Side-chain replacements in a minibinder against a ThuA domain-containing protein

The target was a ThuA domain-containing protein from Actinomycetes.

Target sequence: MARGPPTPIPQEFGRVLDAFLARGGSLLATHSATIAFPQLANWRSTVGAAWDHGRTFHPPIGTSLIRRTDIEHPITTGLVDFEVHDERYTDLELLDGVDVETLYVHDEGGDTQPLVWARTAGSSRIVYNALGHDTRSYESPGHVELLRRIVLWLRHRI

Starting binder sequence: QYSESTRAQFRPLARLGFSPAPETVDERPLEEADEVLFVQPDTDPDTGRRRVVVADVDGNVVEFPL

Predicted complex (target, then binder):
Amino acid sequence: MARGPPTPIPQEFGRVLDAFLARGGSLLATHSATIAFPQLANWRSTVGAAWDHGRTFHPPIGTSLIRRTDIEHPITTGLVDFEVHDERYTDLELLDGVDVETLYVHDEGGDTQPLVWARTAGSSRIVYNALGHDTRSYESPGHVELLRRIVLWLRHRI
Amino acid sequence: QYSESTRAQFRPLARLGFSPAPETVDERPLEEADEVLFVQPDTDPDTGRRRVVVADVDGNVVEFPL
Repeated sequence: MARGPPTPIPQEFGRVLDAFLARGGSLLATHSATIAFPQLANWRSTVGAAWDHGRTFHPPIGTSLIRRTDIEHPITTGLVDFEVHDERYTDLELLDGVDVETLYVHDEGGDTQPLVWARTAGSSRIVYNALGHDTRSYESPGHVELLRRIVLWLRHRI
Repeated sequence: QYSESTRAQFRPLARLGFSPAPETVDERPLEEADEVLFVQPDTDPDTGRRRVVVADVDGNVVEFPL
């Protein structure tokens, strides 16, 4: 068990993140990782969204249809809609000035809500996947195939 | 060391050369991370505490309280 720094230091993660992206590193942020590092503006801009405590929510966990968007992207080429047992984040605050390509959505309360998106920063590739609450999420064959495609894209294989 | 949920995410990635292992033969600083970082929630199976783990394809792991 390695002895790490005595205190988790979010500012050092922010610096490490900047350096990692500057050298072309890629990143997958999953589910509630979006609420990590609330003091780091570079985390929010990397993800492209924030959880707004006065607005963002999810319906009770359950099985729902997750719809593929019409965006053409290497990740979703040949993929289809799928069902998953999960929490479906709703009313996430997408940040102005950060362009993302929304790959999967769900419909809640008459609105289309983003759940999975991709963006690039220089040669870096970034995906946020709002799915992944617990093991049942990964019993969905569609979610597992999406995850495989995400990682191939993040590794520049597609 | 990883939760069941985290292992479930990493399991299908094994054939892409990524293994769900919490330790590495050569521990490296996160500053030396390469290729892909995974930043995700995790619940410590021993304590029940929620955390965010940061890992790369070589198994570097740093944790932050969530």

All structures and binding effects were computed rather than measured, and the predictions may be mistaken.

1. The Arg15Lys/Val54Ile variant was built from the starting design, the first incumbent, and was predicted to bind about equally well. In the binder's first helix, Arg15 had lain near the like-charged target Arg148, whereas Lys15 made no stable contact. In the second strand, Ile54 kept the packing on target Phe13 and also reached Phe37. These apparently favorable changes brought no clear benefit, and the starting design was retained.

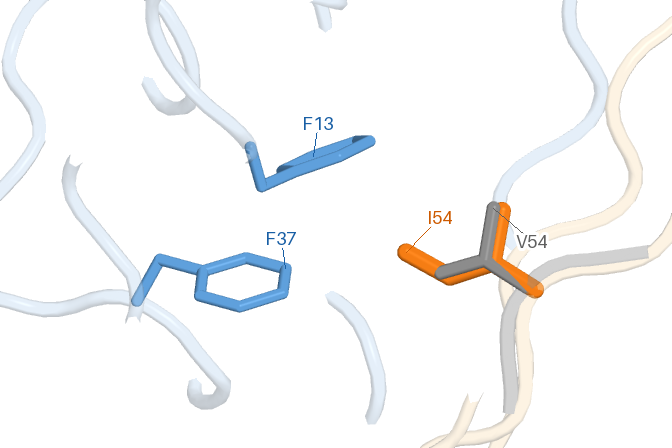
Val54Ile with target Phe13 and Phe37, showing the old side chain in gray, the new one in orange and target residues in blue. These views use one predicted model apiece and draw its polar contacts as dashes; the description keeps to bonds found in a majority of the models.

2. For the Glu27Asp/Glu35Arg variant, predicted binding strength fell. Glu27, in the binder's second helix, had only grazed target Ala2, and Asp27 made no lasting contact. Glu35, in the loop before the first strand, had formed a salt bridge with target Arg155. Arg35 kept the backbone hydrogen bonding to target Ser26 but packed on Phe20 instead, and binder Glu31 lost its contacts as well. Reversing the charge beside an arginine was the likelier cause, and neither replacement was kept.

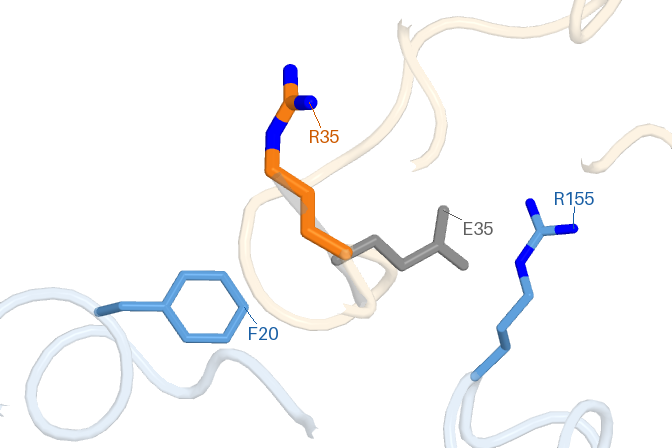
Glu35Arg with target Phe20 and Arg155.

3. In this binder, Ala33Asp with Glu35Asp reduced predicted binding and was discarded. Asp33, in the same loop, lost the backbone hydrogen bond that Ala33 had made to target Arg23. Asp35 remained acidic but formed its salt bridge with target Arg23 in place of Arg155, while binder Glu31 lost its bridge to target Arg15. The added charge may have rearranged the loop's pairings, although the two effects could not be separated.

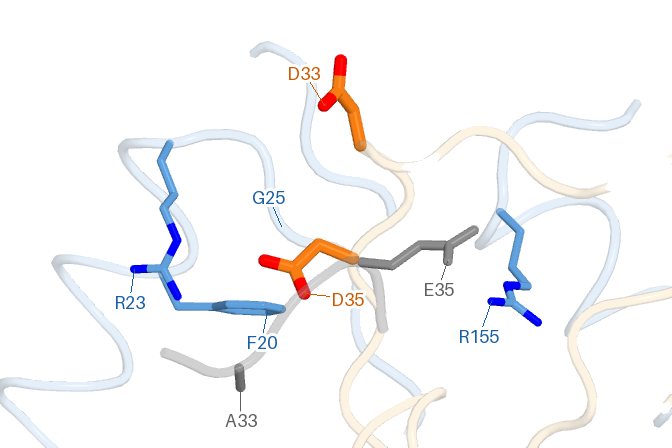
Glu35Asp and Ala33Asp with target Phe20, Arg23, Gly25 and Arg155.

4. The Glu35Trp/Leu37Phe variant was predicted to be a much weaker binder than the incumbent and was dropped. Leu37, in the binder's first strand, had packed on target Phe20 and Leu27 and hydrogen-bonded through its backbone to Ser26 and Leu28. Phe37 merely brushed target Leu28. Trp35 packed on target Ser26, Val151, Leu154 and Arg155, but without the salt bridge or backbone bonding, and the binder shifted position. The two rings were probably too bulky to let the strands pair here.

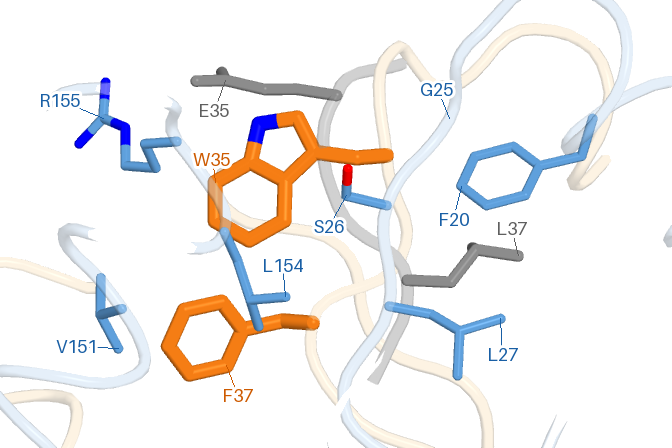
Glu35Trp and Leu37Phe with target Phe20, Ser26, Leu27, Val151, Leu154 and Arg155.

5. With Asp34Pro and Glu35Met, computed binding weakened, and the incumbent stood. Binder position 34 was marginal to the interface with either residue, grazing target Phe20 before and Gly24 after. Met35 held the backbone bonding to target Ser26 and packed on Phe20, but a neutral side chain could not form the Arg155 salt bridge. That loss was a plausible cause, as was stiffening of the loop by proline.

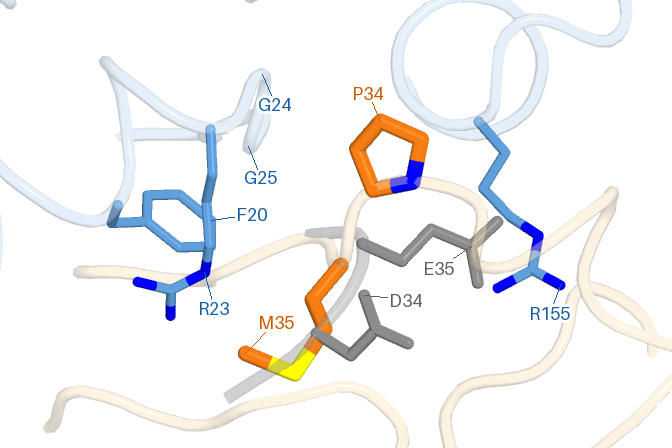
Glu35Met and Asp34Pro with target Phe20, Arg23, Gly24 and Arg155.

6. Glu35Ile with Leu37Met sharply reduced predicted binding, and neither was adopted. Both residues preserved their backbone hydrogen bonds to the target strand. However, Ile35 lost the contact with target Arg155, and Met37 packed on target Phe20 but no longer on Leu27. Binder Val36, between them, also came away from target Ser26. Strand pairing thus appeared insufficient without support from the side chains.

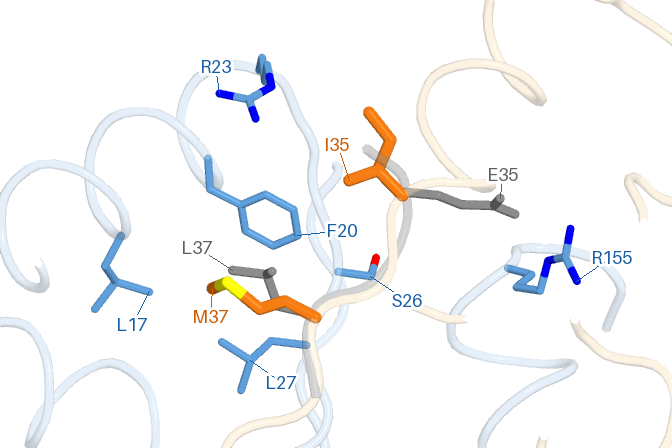
Leu37Met and Glu35Ile with target Phe20, Ser26, Leu27 and Arg155.

7. The Ala8Trp/Asp34Ile variant was modelled as weaker than the incumbent and was set aside. In the binder's first helix, Trp8 packed on target Thr135 and Tyr138, just as the much smaller alanine had. Ile34, like the aspartate, only skimmed target Phe20. Binder Leu16 lost its packing on target Leu152, but the contacts otherwise offered little explanation.

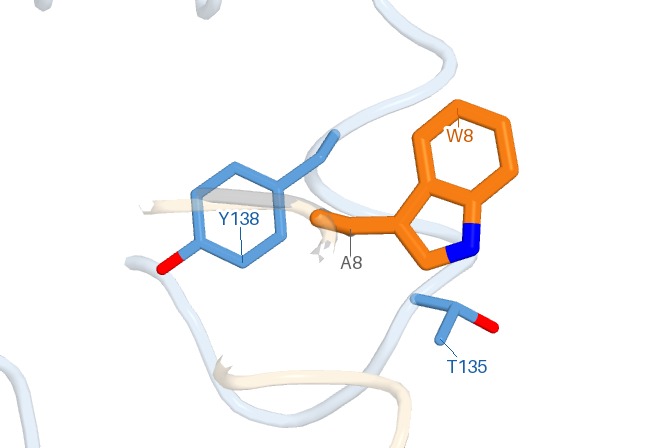
Ala8Trp with target Thr135 and Tyr138.

8. For the Glu27His/Glu35Leu variant, expected binding strength declined, so the incumbent was unchanged. His27 found no stable partner. Leu35 packed on target Ser26, Leu154 and Arg155 but gave up both the salt bridge and the backbone bonding to Ser26. Binder Leu13 and Leu16 also lost packing on target Val151 and Leu152, respectively. Nonpolar contact at position 35 seemed a poor substitute for the polar interactions.

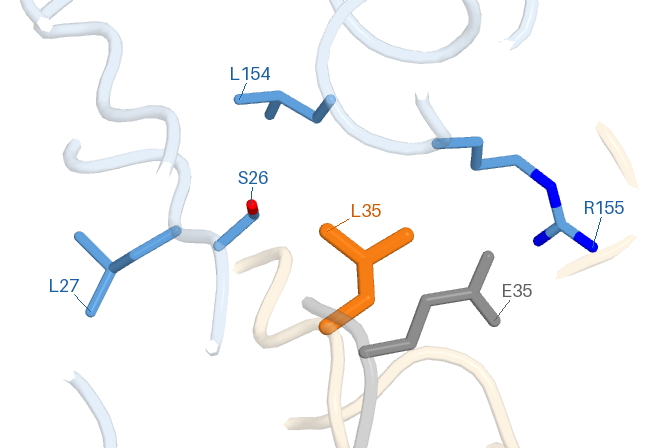
Glu35Leu with target Ser26, Leu27, Leu154 and Arg155.

9. Glu35Lys with Leu37Ala lowered predicted binding by a wide margin and was rejected. The backbone hydrogen bonds at both positions survived, but Lys35 lost the salt bridge, and the small Ala37 reached target Phe20 without reaching Leu27. Binder Glu31 and Ala33 also lost contacts with the target helix bearing Arg15 and Arg23. A mismatched charge and an underfilled hydrophobic site may both have contributed.

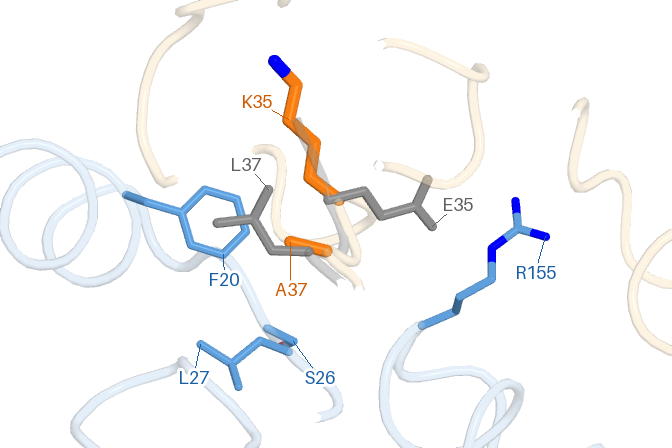
Leu37Ala and Glu35Lys with target Phe20, Ser26, Leu27 and Arg155.

10. The Glu35Asp/Leu37Glu variant was predicted to bind far more weakly than the incumbent, which remained in place. The complex could not be modelled reliably, so no new contacts could be assigned. Asp35 conserved the original charge, whereas Glu37 put a carboxylate where leucine had lain against target Phe20 and Leu27. The cost of burying that charge was the more plausible explanation.

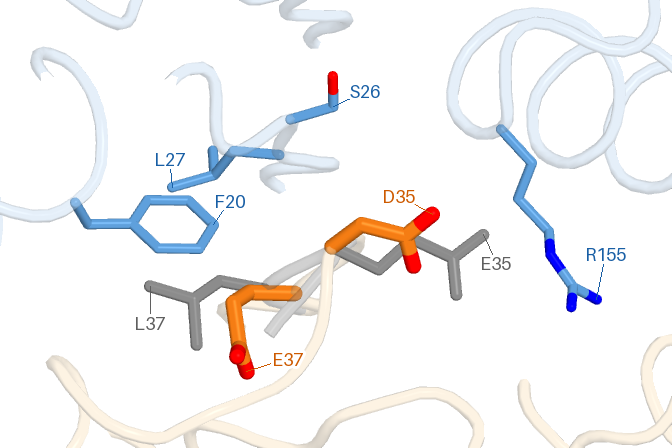
Leu37Glu and Glu35Asp with target Phe20, Ser26, Leu27 and Arg155.

11. For the Gln9Phe/Pro41Val variant, predicted binding strength grew, and it became the incumbent. In the binder's first helix, Phe9 gave up the glutamine's hydrogen bond to target Tyr138 but kept the packing on Tyr138 and Leu147 and extended it to Leu28. At the end of the first strand, Val41 packed on target Ser32, where proline had met Thr30 and His31. Fuller packing at position 9 or a more regular strand end could have produced the gain.

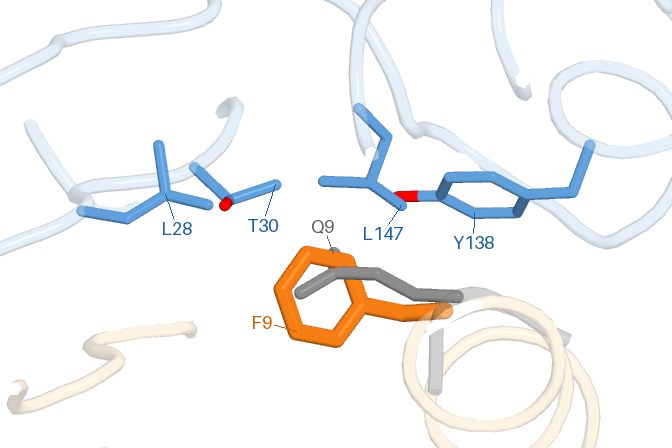
Gln9Phe with target Leu28, Thr30, Tyr138 and Leu147.

12. Val39Thr with Phe64Asp greatly reduced computed binding and was not carried forward. In the binder's first strand, Thr39 kept the backbone bonds to target Leu28 and Thr30 and the packing on Trp43, but lost Leu27. In the third strand, Phe64 had covered target Pro8, Ile9, Phe13 and Phe37, whereas Asp64 made no persistent contact. Losing the ring from this nonpolar patch probably mattered more, although neither replacement was tested alone.

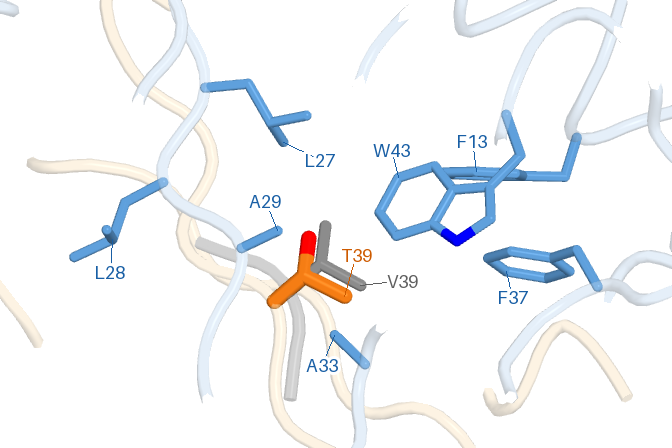
Val39Thr with target Phe13, Leu27, Leu28, Phe37 and Trp43.

13. The Phe38Tyr/Val41Phe/Val52Tyr/Leu66Phe variant was predicted to be weaker than the incumbent and was discarded. Tyr38 kept its packing on target Leu28 but lost Val151, Phe41 scarcely reached target Ser32, and Phe66 lost the contact with target Ile35. Tyr52 hydrogen-bonded to the target Ser32 backbone and packed on Ala33 and Ala36, but left Phe37. Binder Leu37 and Val39 both came off target Leu27, suggesting that the added bulk kept the sheet from seating closely.

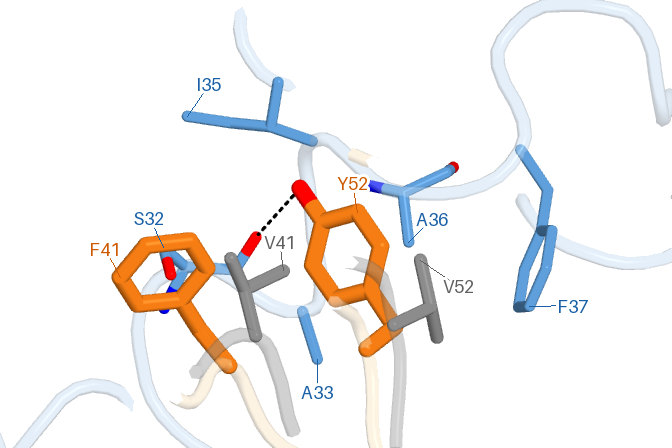
Val52Tyr and Val41Phe with target Ser32, Ala33, Ile35, Ala36 and Phe37.

14. With Glu35Leu and Val52Trp, predicted binding fell steeply, and the incumbent was kept. Leu35 again exchanged the salt bridge and backbone bonding for packing on target Ser26, Leu154 and Arg155. Trp52, in the second strand, packed on target Ser32, Ile35 and Ala36 but, like the tyrosine, lost Phe37. Binder Val39 also lost target Leu27, and binder Phe64 lost target Ile9. A large ring at position 52 may have added to the penalty at position 35.

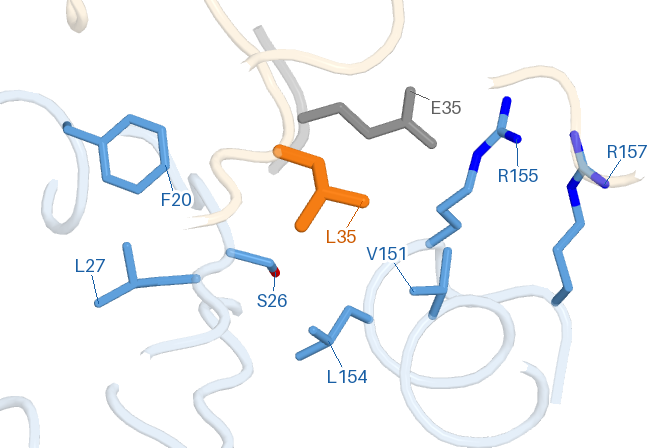
Glu35Leu with target Phe20, Ser26, Leu154 and Arg155.

15. Pro12Ala with Glu27Ile boosted predicted binding, and this variant replaced the incumbent. Glu27 had made no stable contact, whereas Ile27 packed on target Pro8, Glu12 and Val16, a surface presumably better suited to a nonpolar residue than to an acid. Ala12 packed on target Tyr138, where proline had met Val144. The first helix changed partners elsewhere too, with binder Glu4 engaging target Asp134 and Thr135 and binder Phe9 and Leu13 leaving target Leu147. Either the new packing or the removal of a helical proline could have been responsible.

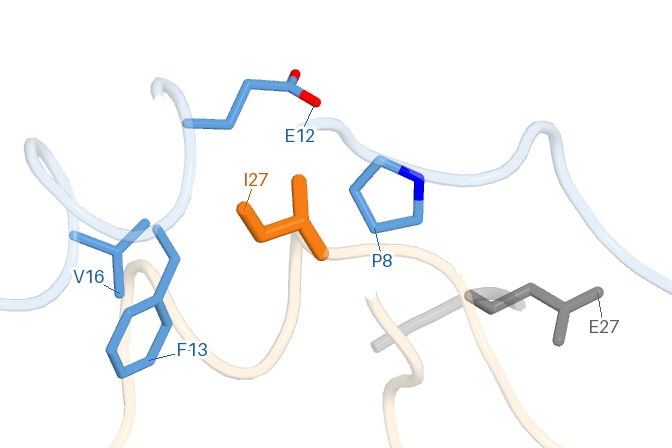
Glu27Ile with target Pro8, Glu12, Phe13 and Val16, the old binder superimposed on the new pose.

16. The Ala21Ser/Leu66Gln variant was predicted to be neither clearly stronger nor weaker than the incumbent, and was not adopted. Binder loop position 21 had no stable target contact with either residue. At the binder's C-terminus, Gln66 traded packing on target Ile35 and Ala36 for a hydrogen bond to the Ile35 backbone. The exchange appeared to be roughly even.

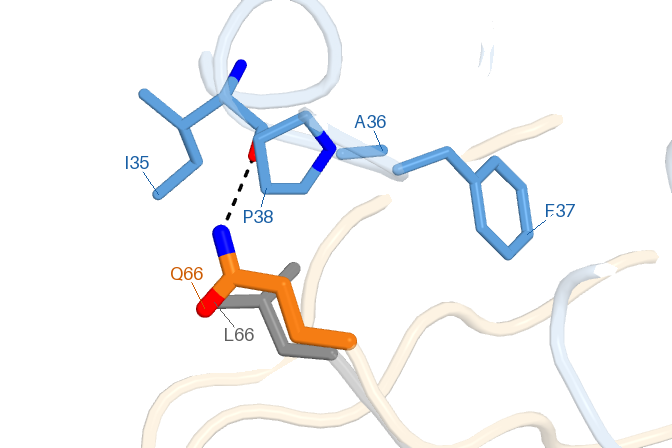
Leu66Gln with target Ile35, Ala36, Phe37 and Pro38.

17. For the Arg15His/Ile27Phe/Leu37Met/Val41Leu variant, modelled binding strength decreased, and the incumbent stood. His15 lost only a glancing contact with target Tyr138, and Met37 kept the strand pairing while packing on target Phe20 and, this time, Leu27. Phe27, however, lost all of the isoleucine's packing. Leu41 stayed on target Ser32 and Ile35 but lost Ala36 and the backbone bond to Ser32. The losses at positions 27 and 41 were the most evident candidates for the decline.

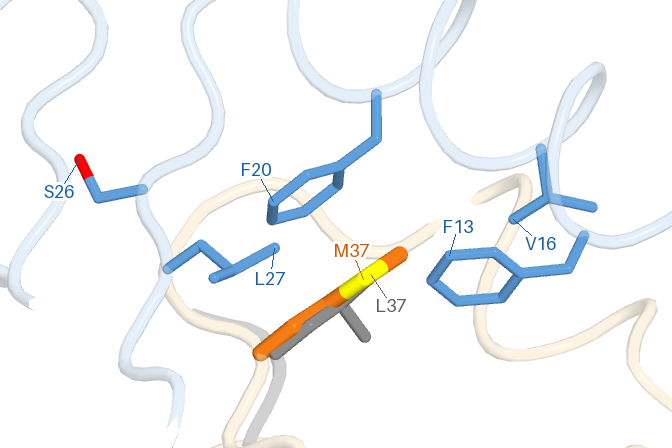
Leu37Met with target Phe13, Val16, Phe20, Ser26 and Leu27.

18. Together, Phe9Arg, Thr24Pro, Glu35Asp and Leu66Gln increased predicted binding, and all passed into a new incumbent. Phe9 had by then packed only on target Thr30. Arg9 packed on target Thr30, His31 and Tyr138 and hydrogen-bonded to the backbone of Gly132 and His133. Pro24, in a binder loop, just grazed target Pro5, and Gln66 bonded to the backbone of target Ile35 and Phe37. Unlike in variant 3, Asp35 kept the salt bridge to target Arg155. Binder Glu4 also moved away from the like-charged target Asp134. Arginine's combination of packing and hydrogen bonding was a plausible source of the gain, but was not isolated.

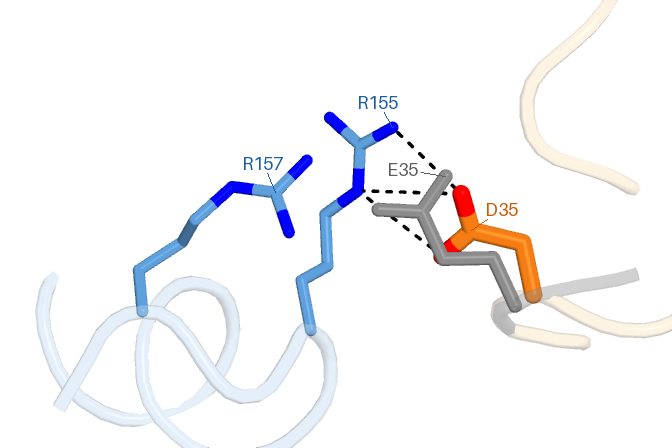
Glu35Asp with target Arg155 and Arg157.

19. The Asp34Asn/Phe38Tyr variant was predicted to be weaker than the incumbent and was rejected. Asn34 remained at the edge of the interface, near target Phe20, Arg23, Gly24 and Gly25. Tyr38 kept the packing on target Leu28 and added packing and a hydrogen bond with Thr30, while binder Phe18 lost its contact with target Arg155. The contacts did not clearly explain the result, although burying a hydroxyl or removing a negative charge near target Arg23 may have been costly.

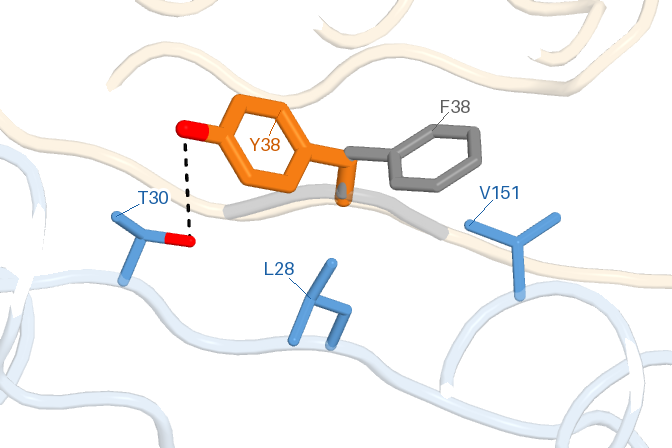
Phe38Tyr with target Leu28, Thr30 and Val151.

The best design was variant 18, which carried Gln9Arg, Pro12Ala, Thr24Pro, Glu27Ile, Glu35Asp, Pro41Val and Leu66Gln relative to the start. It was predicted to bind far better than the starting design, and its interface was modelled with confidence.

Final binder sequence: QYSESTRARFRALARLGFSPAPEPVDIRPLEEADDVLFVQVDTDPDTGRRRVVVADVDGNVVEFPQ

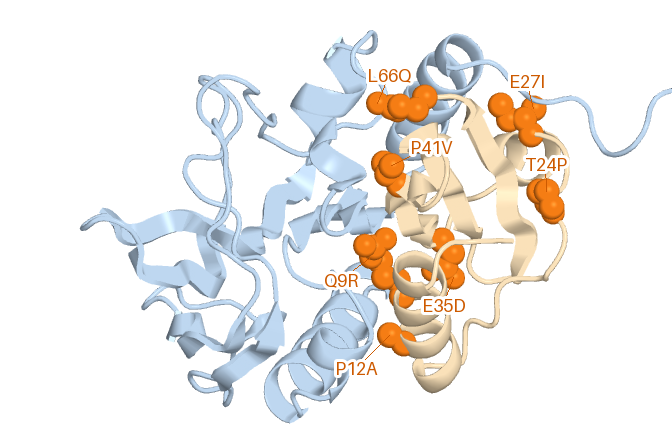
The final complex, with the target in pale blue, the binder in pale orange and the side chains that differ from the start as orange spheres.

Because replacements were always combined, preferences at single positions remained inferences. The predictions favored a binder whose residues 35 to 39 paired by backbone hydrogen bonds with target Ser26, Leu28 and Thr30. Position 35 favored an acid, glutamate or aspartate, placed to bridge to target Arg155. Along the strand, the preferred side chains were nonpolar: leucine at 37 against target Phe20, phenylalanine at 38 against Leu28, valine at 39 against Leu27 and Trp43, and valine at 41 against Ser32, Ile35 and Ala36.

Beside this strand, the predictions favored covering target Pro8, Phe13 and Phe37 with binder Phe64, supported by compact hydrophobic residues at 52 and 54, and placing binder Ile27 against target Pro8, Glu12 and Val16. In the first helix, they favored alanines at 8 and 12 against target Tyr138, leucine at 16 against Leu147, Arg148 and Val151, and a long hydrogen-bond donor at 9 that reached the backbone of Gly132 and His133. Positions 21 and 66 appeared tolerant of the polar replacements tried.

The predictions disfavored variants with neutral or basic residues at 35, any replacement tried for binder Leu37, an acid at 33 or 64, tyrosine at 38, or aromatic rings at 8, 27, 41 or 52.